The target was an ATP-dependent zinc protease from a Gammaproteobacteria bacterium, or possibly one domain of it, with the sequence: MRTAAGLALLATLLGSLPGNALARTTPDETPAVIGWVEQVTLTESALSLQAKVDTGADVSSVHTDSLRYFSRDGSPWVEFMLRADDGRSRQMQQPVVRFASIKLKTTGVQRRPVVRLGVCVGDRYRVTEFNLSQRGAFTYPVLLGRSFLAGHYLVDPAAKYRQAPRCN

The starting design was a minibinder of 75 residues: MLSIDDLDNNDEFTVMYAIQYLEDNGILSQDYSDDDSKYLIVDITMDTGKKVTALVSKHIIRFYFDNKWVEVELN

The site lay on the target's strands and adjoining loops. The binder's first helix rested against target Tyr69, Phe70, Pro76 and Phe99, a largely aromatic surface, with the positively charged Arg111 nearby. Binder loops also reached target Ser71, Thr107 and Arg111. All structures and outcomes described here were computed, and none was measured in an assay. Each round altered the best design so far, termed the reference, and was judged against it.

In the first round, tighter binding was computed for glutamine 20 to lysine, in the binder's first helix. Gln20 had lain against target Arg68 and Tyr69 and hydrogen bonded to the Tyr69 backbone. Lys20 gave up that bond and packed against Leu67 and Tyr69, suggesting that its long aliphatic stem suited these hydrophobic neighbours. The substitution was carried forward.

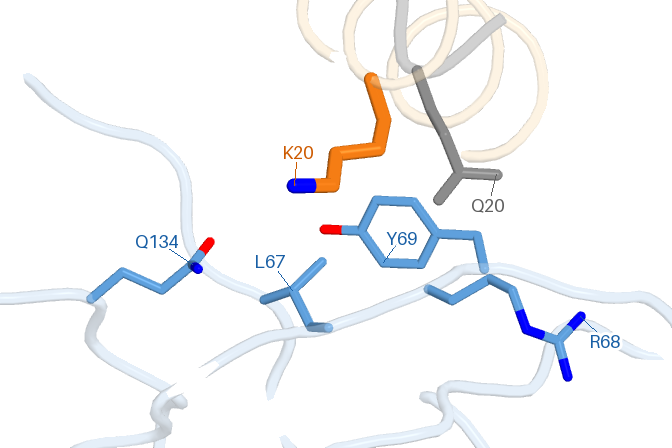
Glutamine 20 to lysine, with the old side chain in gray, the new one in orange and target Leu67, Arg68, Tyr69 and Gln134 in blue. The close-ups each come from a single predicted structure, whose polar contacts are dashed; the text goes by what most predictions agree on, which may be fewer bonds.

Lysine 20 to glycine was predicted to be strongly unfavorable for binding. Without a side chain, the position lost its hold on target Leu67 and Tyr69. Glycine also tends to destabilize helices, which may have added to the cost. Lys20 was retained.

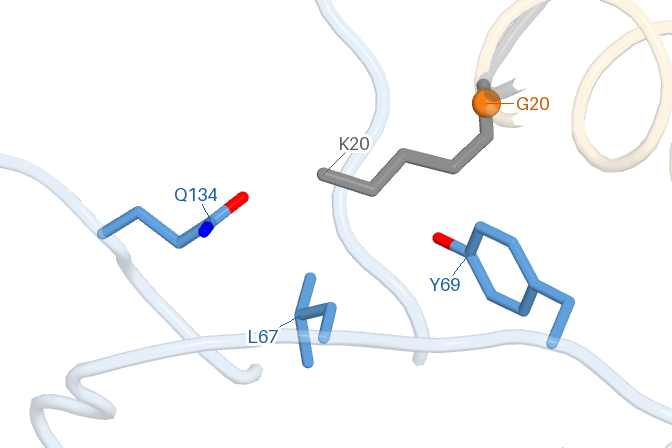
Lysine 20 to glycine, beside target Leu67, Tyr69 and Gln134.

Relative to the reference, phenylalanine 13 to histidine seemed, in the model, to disfavor complex formation greatly. This helical residue still met target Tyr69, Phe70, Pro76 and Phe99, and added hydrogen bonds to the backbone of Phe70 and Trp77. However, the pose shifted, binder Lys20 left target Leu67, and binder Asp47 lost a hydrogen bond to target Ser71. The polar ring probably fitted this hydrophobic patch less well, and Phe13 was kept.

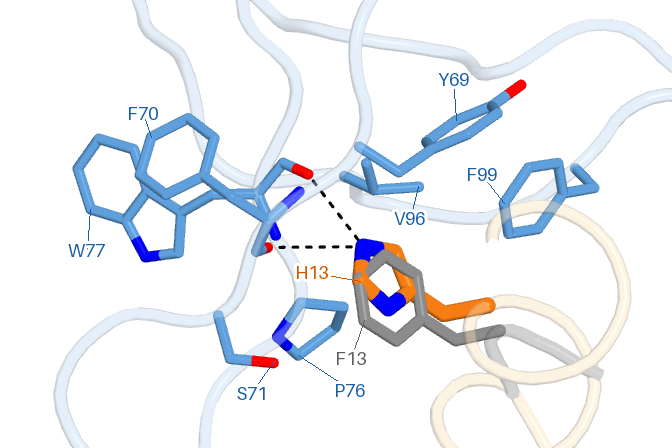
Phenylalanine 13 to histidine, among target Tyr69, Phe70, Pro76, Trp77 and Phe99.

Asparagine 10 to glutamine gave a binder expected to be on par with the reference. From the first helix, Asn10 had only grazed target Pro76, whereas the longer amide reached the backbone of Gly74. This hydrogen bond brought no evident advantage, and the substitution was not adopted.

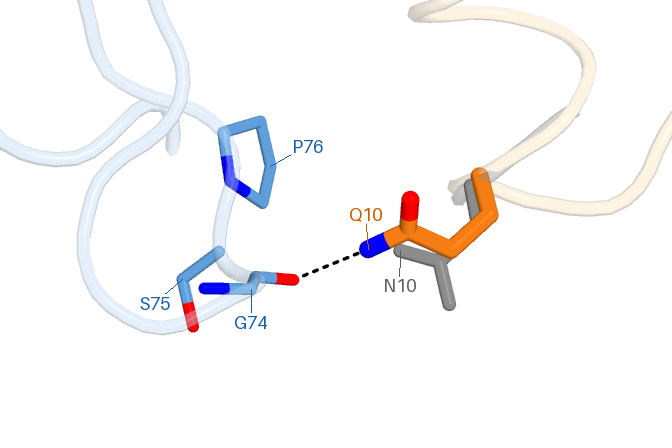
Asparagine 10 to glutamine, near target Gly74, Ser75 and Pro76.

Much weaker binding was computed for aspartate 47 to serine, in a binder loop. Asp47 had packed against target Phe70 and Ser71 and hydrogen bonded to both the backbone and side chain of Ser71. Serine hardly reached either residue, presumably because its short hydroxyl group could not stand in for the carboxylate. A new contact between binder Ile19 and target Val109 did not compensate, so Asp47 stayed.

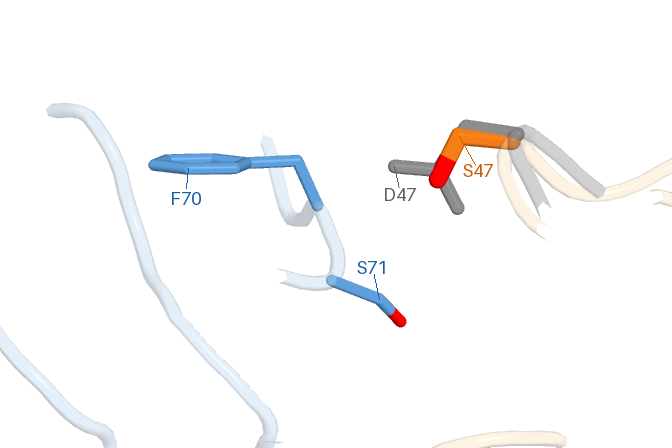
Aspartate 47 to serine, opposite target Phe70 and Ser71.

Tyrosine 17 to phenylalanine, in the first helix, was predicted to be unfavorable for binding. Either ring lay against target Tyr69, and binder Met16 and Ile19 even gained contact with target Val109. The contacts did not explain the cost of removing the hydroxyl, and the reference was unchanged.

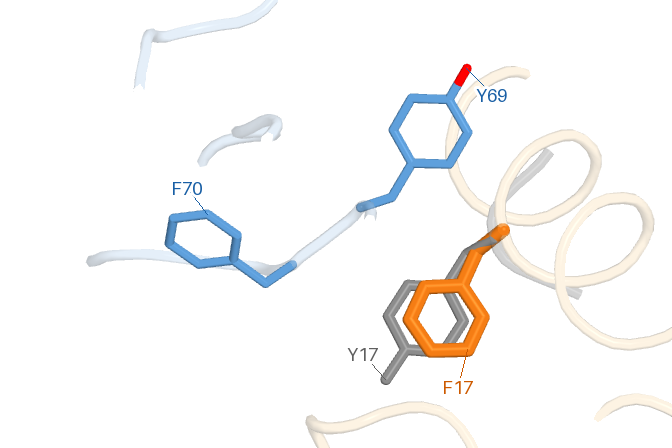
Tyrosine 17 to phenylalanine, beside target Tyr69 and Phe70.

Compared with the reference, glutamate 12 to aspartate appeared to disfavor the modelled complex strongly. Both acids extended from the helix to touch target Phe99 and form a salt bridge with Arg111, so no lost contact accounted for the result. The shorter side chain may have made that bridge with poorer geometry. Glu12 was retained.

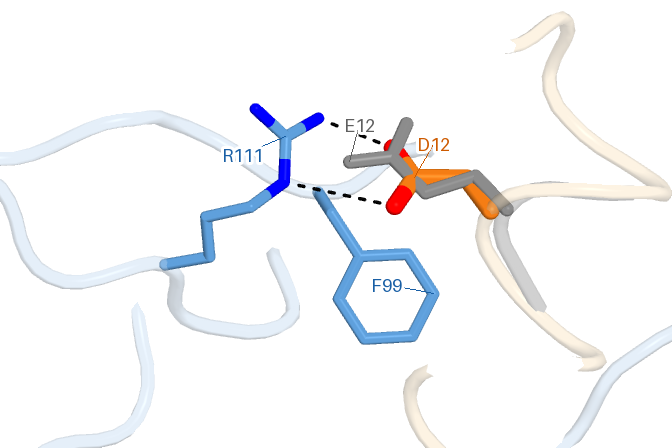
Glutamate 12 to aspartate, with target Phe99 and Arg111.

Methionine 16 to glutamate yielded what was predicted to be a far poorer binder. Met16, on the same helical face, had rested against target Tyr69, Phe99 and Arg111. The variant could not be placed reliably on the target, leaving its contacts unknown. Burying a charge against aromatic rings was a plausible penalty, even with an arginine nearby. The variant was discarded.

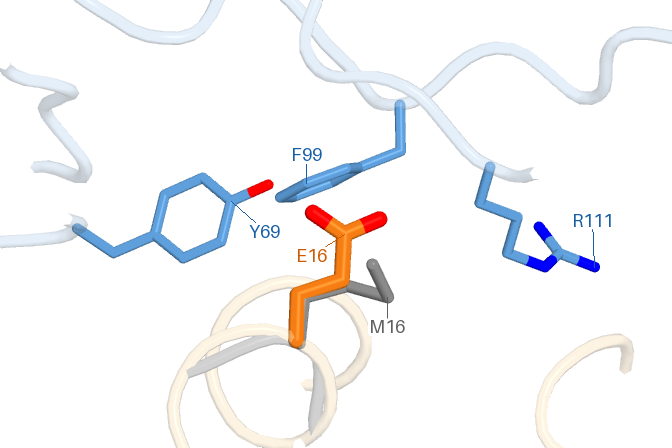
Methionine 16 to glutamate, laid onto the earlier design's pose, with target Tyr69, Phe99 and Arg111.

Weaker binding was computed for asparagine 9 to aspartate, also in the first helix. The faint contact of Asn9 with target Val97 disappeared, and binder Phe13 lost its packing against target Phe70. A carboxylate was perhaps less welcome than a neutral amide beside a nonpolar surface. The substitution was dropped.

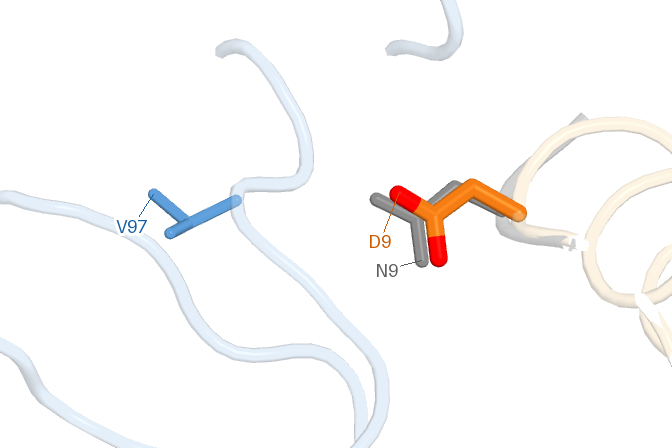
Asparagine 9 to aspartate, near target Val97.

Methionine 16 to isoleucine was modelled as unfavorable for binding. Isoleucine still met target Tyr69, Phe99 and Arg111, while binder Lys20 and Asn75 gained hydrogen bonds to the backbones of target Leu67 and Thr107, respectively. Binder Phe13, however, parted from target Phe70. The branched side chain may have adapted less readily than flexible methionine, and the reference stood.

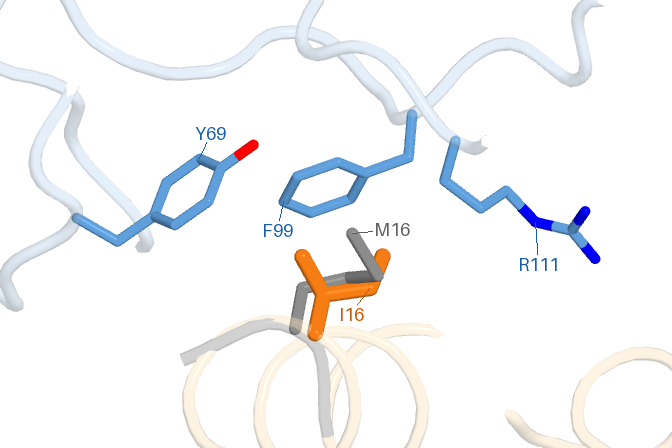
Methionine 16 to isoleucine, among target Tyr69, Phe99 and Arg111.

Glutamate 12 to lysine and tyrosine 17 to methionine, made together, were predicted to disfavor complex formation greatly. In the reference, Glu12 had touched target Phe99 and paired with Arg111, and Tyr17 had met target Tyr69. No dependable pose emerged for the variant. Repulsion between lysine and Arg111 was a reasonable suspect, but the effects of the two substitutions could not be separated. Neither was kept.

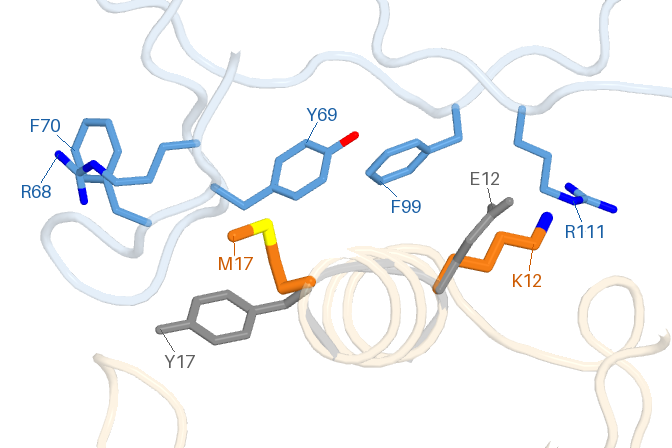
Glutamate 12 to lysine and tyrosine 17 to methionine, laid onto the earlier design's pose, with target Tyr69, Phe70, Phe99 and Arg111.

Isoleucine 4 to leucine, in a loop near the binder's amino terminus, gave a design expected to bind about as well as the reference. Both isomers leaned on target Arg111, which suggested some tolerance of shape there. Binder Met16 and Ile19 gained contact with target Val109 without clear benefit, and Ile4 remained.

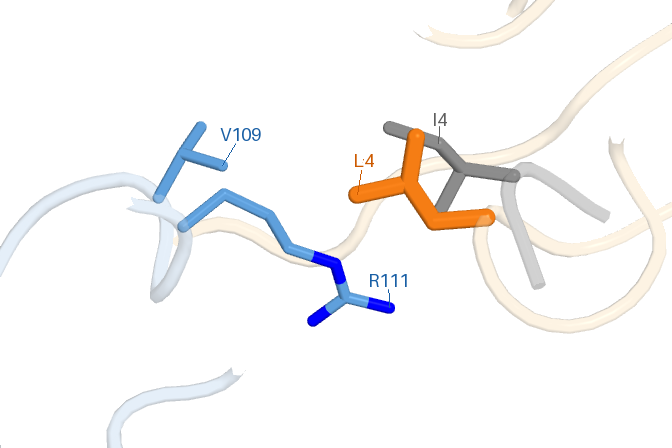
Isoleucine 4 to leucine, beside target Val109 and Arg111.

For methionine 16 to glutamine combined with aspartate 43 to asparagine, the computed result was tighter binding. Gln16 preserved the packing against target Tyr69 and Phe99, though not against Arg111. Position 43, in the binder's first strand, had no consistent target contact before or after. A neutral, unbranched side chain may have suited position 16, but the contacts did not explain the gain, and neither substitution could be credited alone. Both entered the reference.

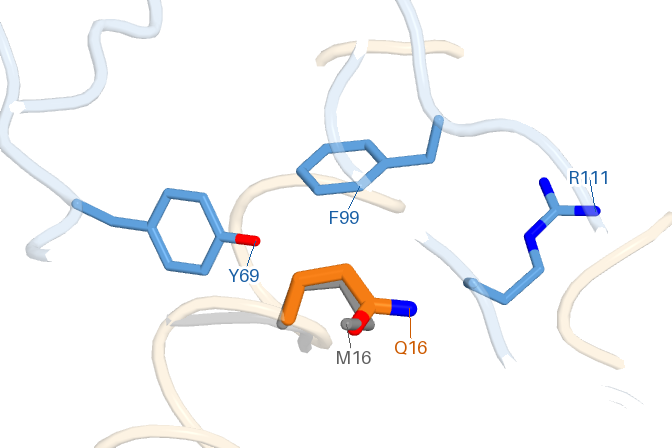
Methionine 16 to glutamine, with target Tyr69, Phe99 and Arg111.

Asparagine 9 to leucine was predicted to be favorable for binding. Where Asn9 had merely brushed the surface, Leu9 settled against target Pro76, Val97 and Phe99. Elsewhere, binder Glu23 gained a hydrogen bond to target Gln110, and binder Val72 and Leu74 met target Val109. Together with the aspartate result, this implied that position 9 faced a patch best served by a hydrophobic side chain. Leu9 was carried forward.

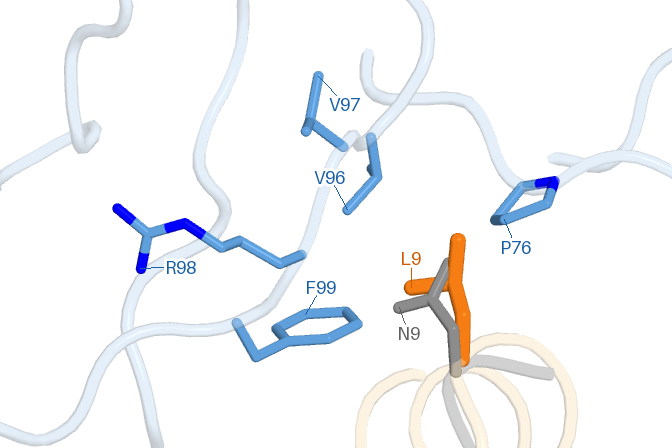
Asparagine 9 to leucine, among target Pro76, Val96, Val97, Arg98 and Phe99.

Against this new reference, glutamate 12 to glycine with asparagine 75 to lysine seemed to disfavor the modelled complex strongly. Gly12 lost the salt bridge to target Arg111 and scarcely reached Phe99. At the binder's carboxyl terminus, Lys75 gave up a light contact with the target loop from Lys105 to Gly108. Binder Ile19, Lys20 and Glu23 also lost their respective contacts with target Val109, Leu67 and Gln110. Removing the glutamate was the likelier cause, although it was not isolated, and both substitutions were discarded.

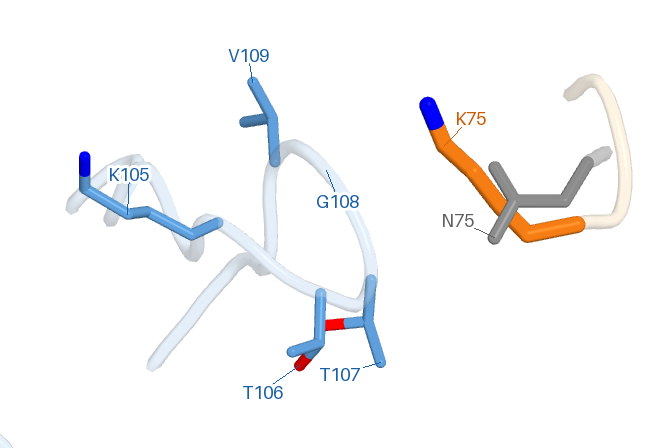
Asparagine 75 to lysine, beside target Lys105 through Val109.

Phenylalanine 13 to leucine with lysine 20 to arginine gave a binder expected to be far poorer than the reference. Leu13 kept target Tyr69 and Pro76 and added Ser71, but lost Phe70 and Phe99. Arg20 exchanged packing against target Leu67 and Tyr69 for a hydrogen bond to Gln134. Although binder Asn10 gained target Pro76, Leu9 lost its packing against Val97, Glu12 its packing against Arg111, and Glu23 its bond to Gln110. Either substitution could have loosened the helix's fit, and neither was retained.

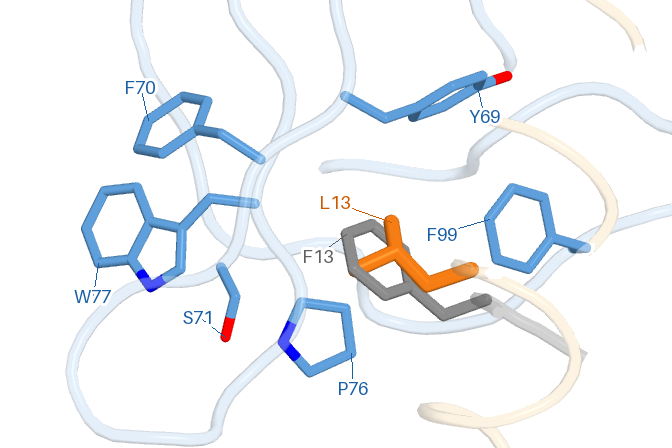
Phenylalanine 13 to leucine, among target Tyr69, Phe70, Ser71, Pro76 and Phe99.

Much weaker binding was computed for glutamate 12 to tryptophan. The indole still met target Phe99 and Arg111 and reached Gly108, but could not form the salt bridge. Binder Lys20 and Leu74 also came away from target Leu67 and Val109, respectively. Bulk apparently could not replace a well placed negative charge, and Glu12 stayed.

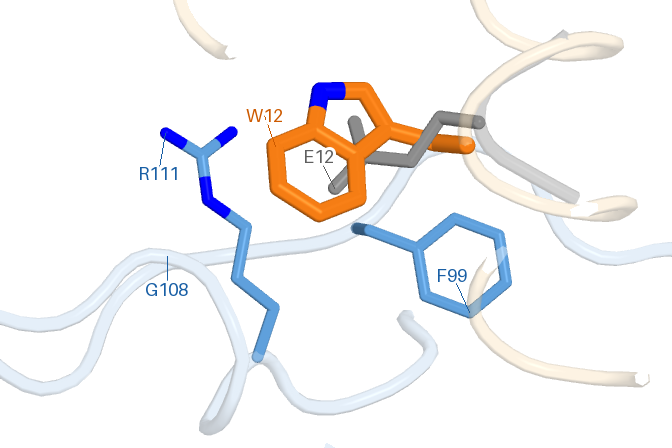
Glutamate 12 to tryptophan, with target Phe99, Gly108 and Arg111.

Tyrosine 17 to phenylalanine, repeated on the current reference, was predicted to be neutral for binding. The ring again lay against target Tyr69 with or without its hydroxyl. The earlier penalty may have depended on the surrounding sequence, though the contacts did not show how. Tyr17 was kept.

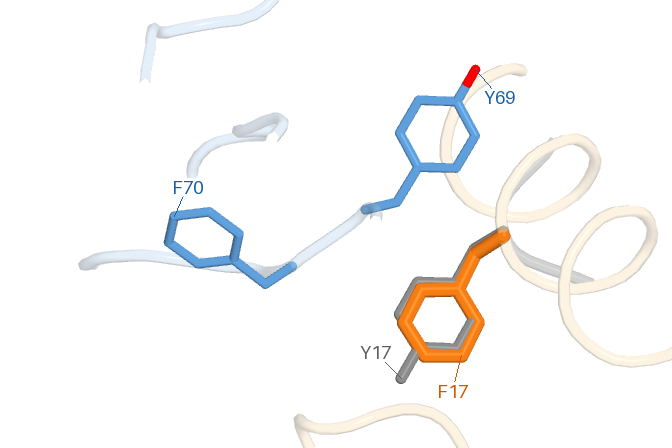
Tyrosine 17 to phenylalanine, near target Tyr69 and Phe70.

The best design overall therefore combined asparagine 9 to leucine, methionine 16 to glutamine, glutamine 20 to lysine and aspartate 43 to asparagine. Its predicted binding was far better than that of the starting design, and its interface was modelled with confidence. In that model, binder Gln16 also hydrogen bonded to the backbone of target Arg111.

Its sequence was: MLSIDDLDLNDEFTVQYAIKYLEDNGILSQDYSDDDSKYLIVNITMDTGKKVTALVSKHIIRFYFDNKWVEVELN

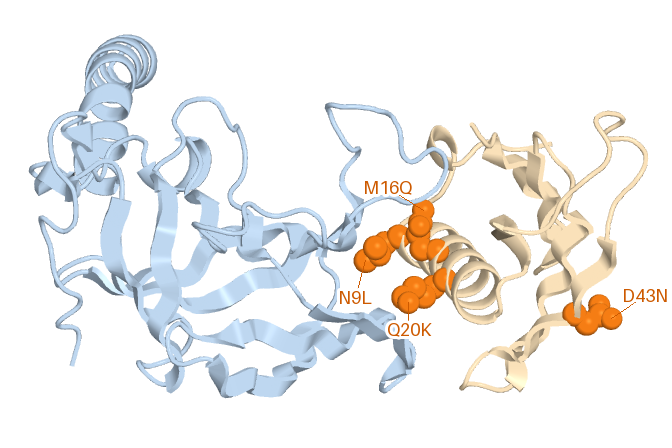
The whole final complex, with the target in pale blue, the binder in pale orange and the side chains that differ from the start as orange spheres.

Taken together, the predictions favored a binder whose first helix covered the target's hydrophobic surface, secured by precisely placed acids. They favored leucine at position 9 against target Pro76, Val97 and Phe99, phenylalanine at 13 within the aromatic patch, and lysine at 20 across target Leu67 and Tyr69. Position 16 did best with a neutral, unbranched side chain, and tyrosine was the safer ring at 17. The acidic anchors were Glu12, paired with target Arg111, and the loop residue Asp47, hydrogen bonded to target Ser71. Positions 4 and 10 tolerated conservative changes. The predictions argued against shortening or removing either anchor, placing an acid at 9 or 16, or introducing histidine at 13, isoleucine at 16 or glycine at 20. Additional contacts were no guarantee of improvement, particularly when they came at the expense of existing packing.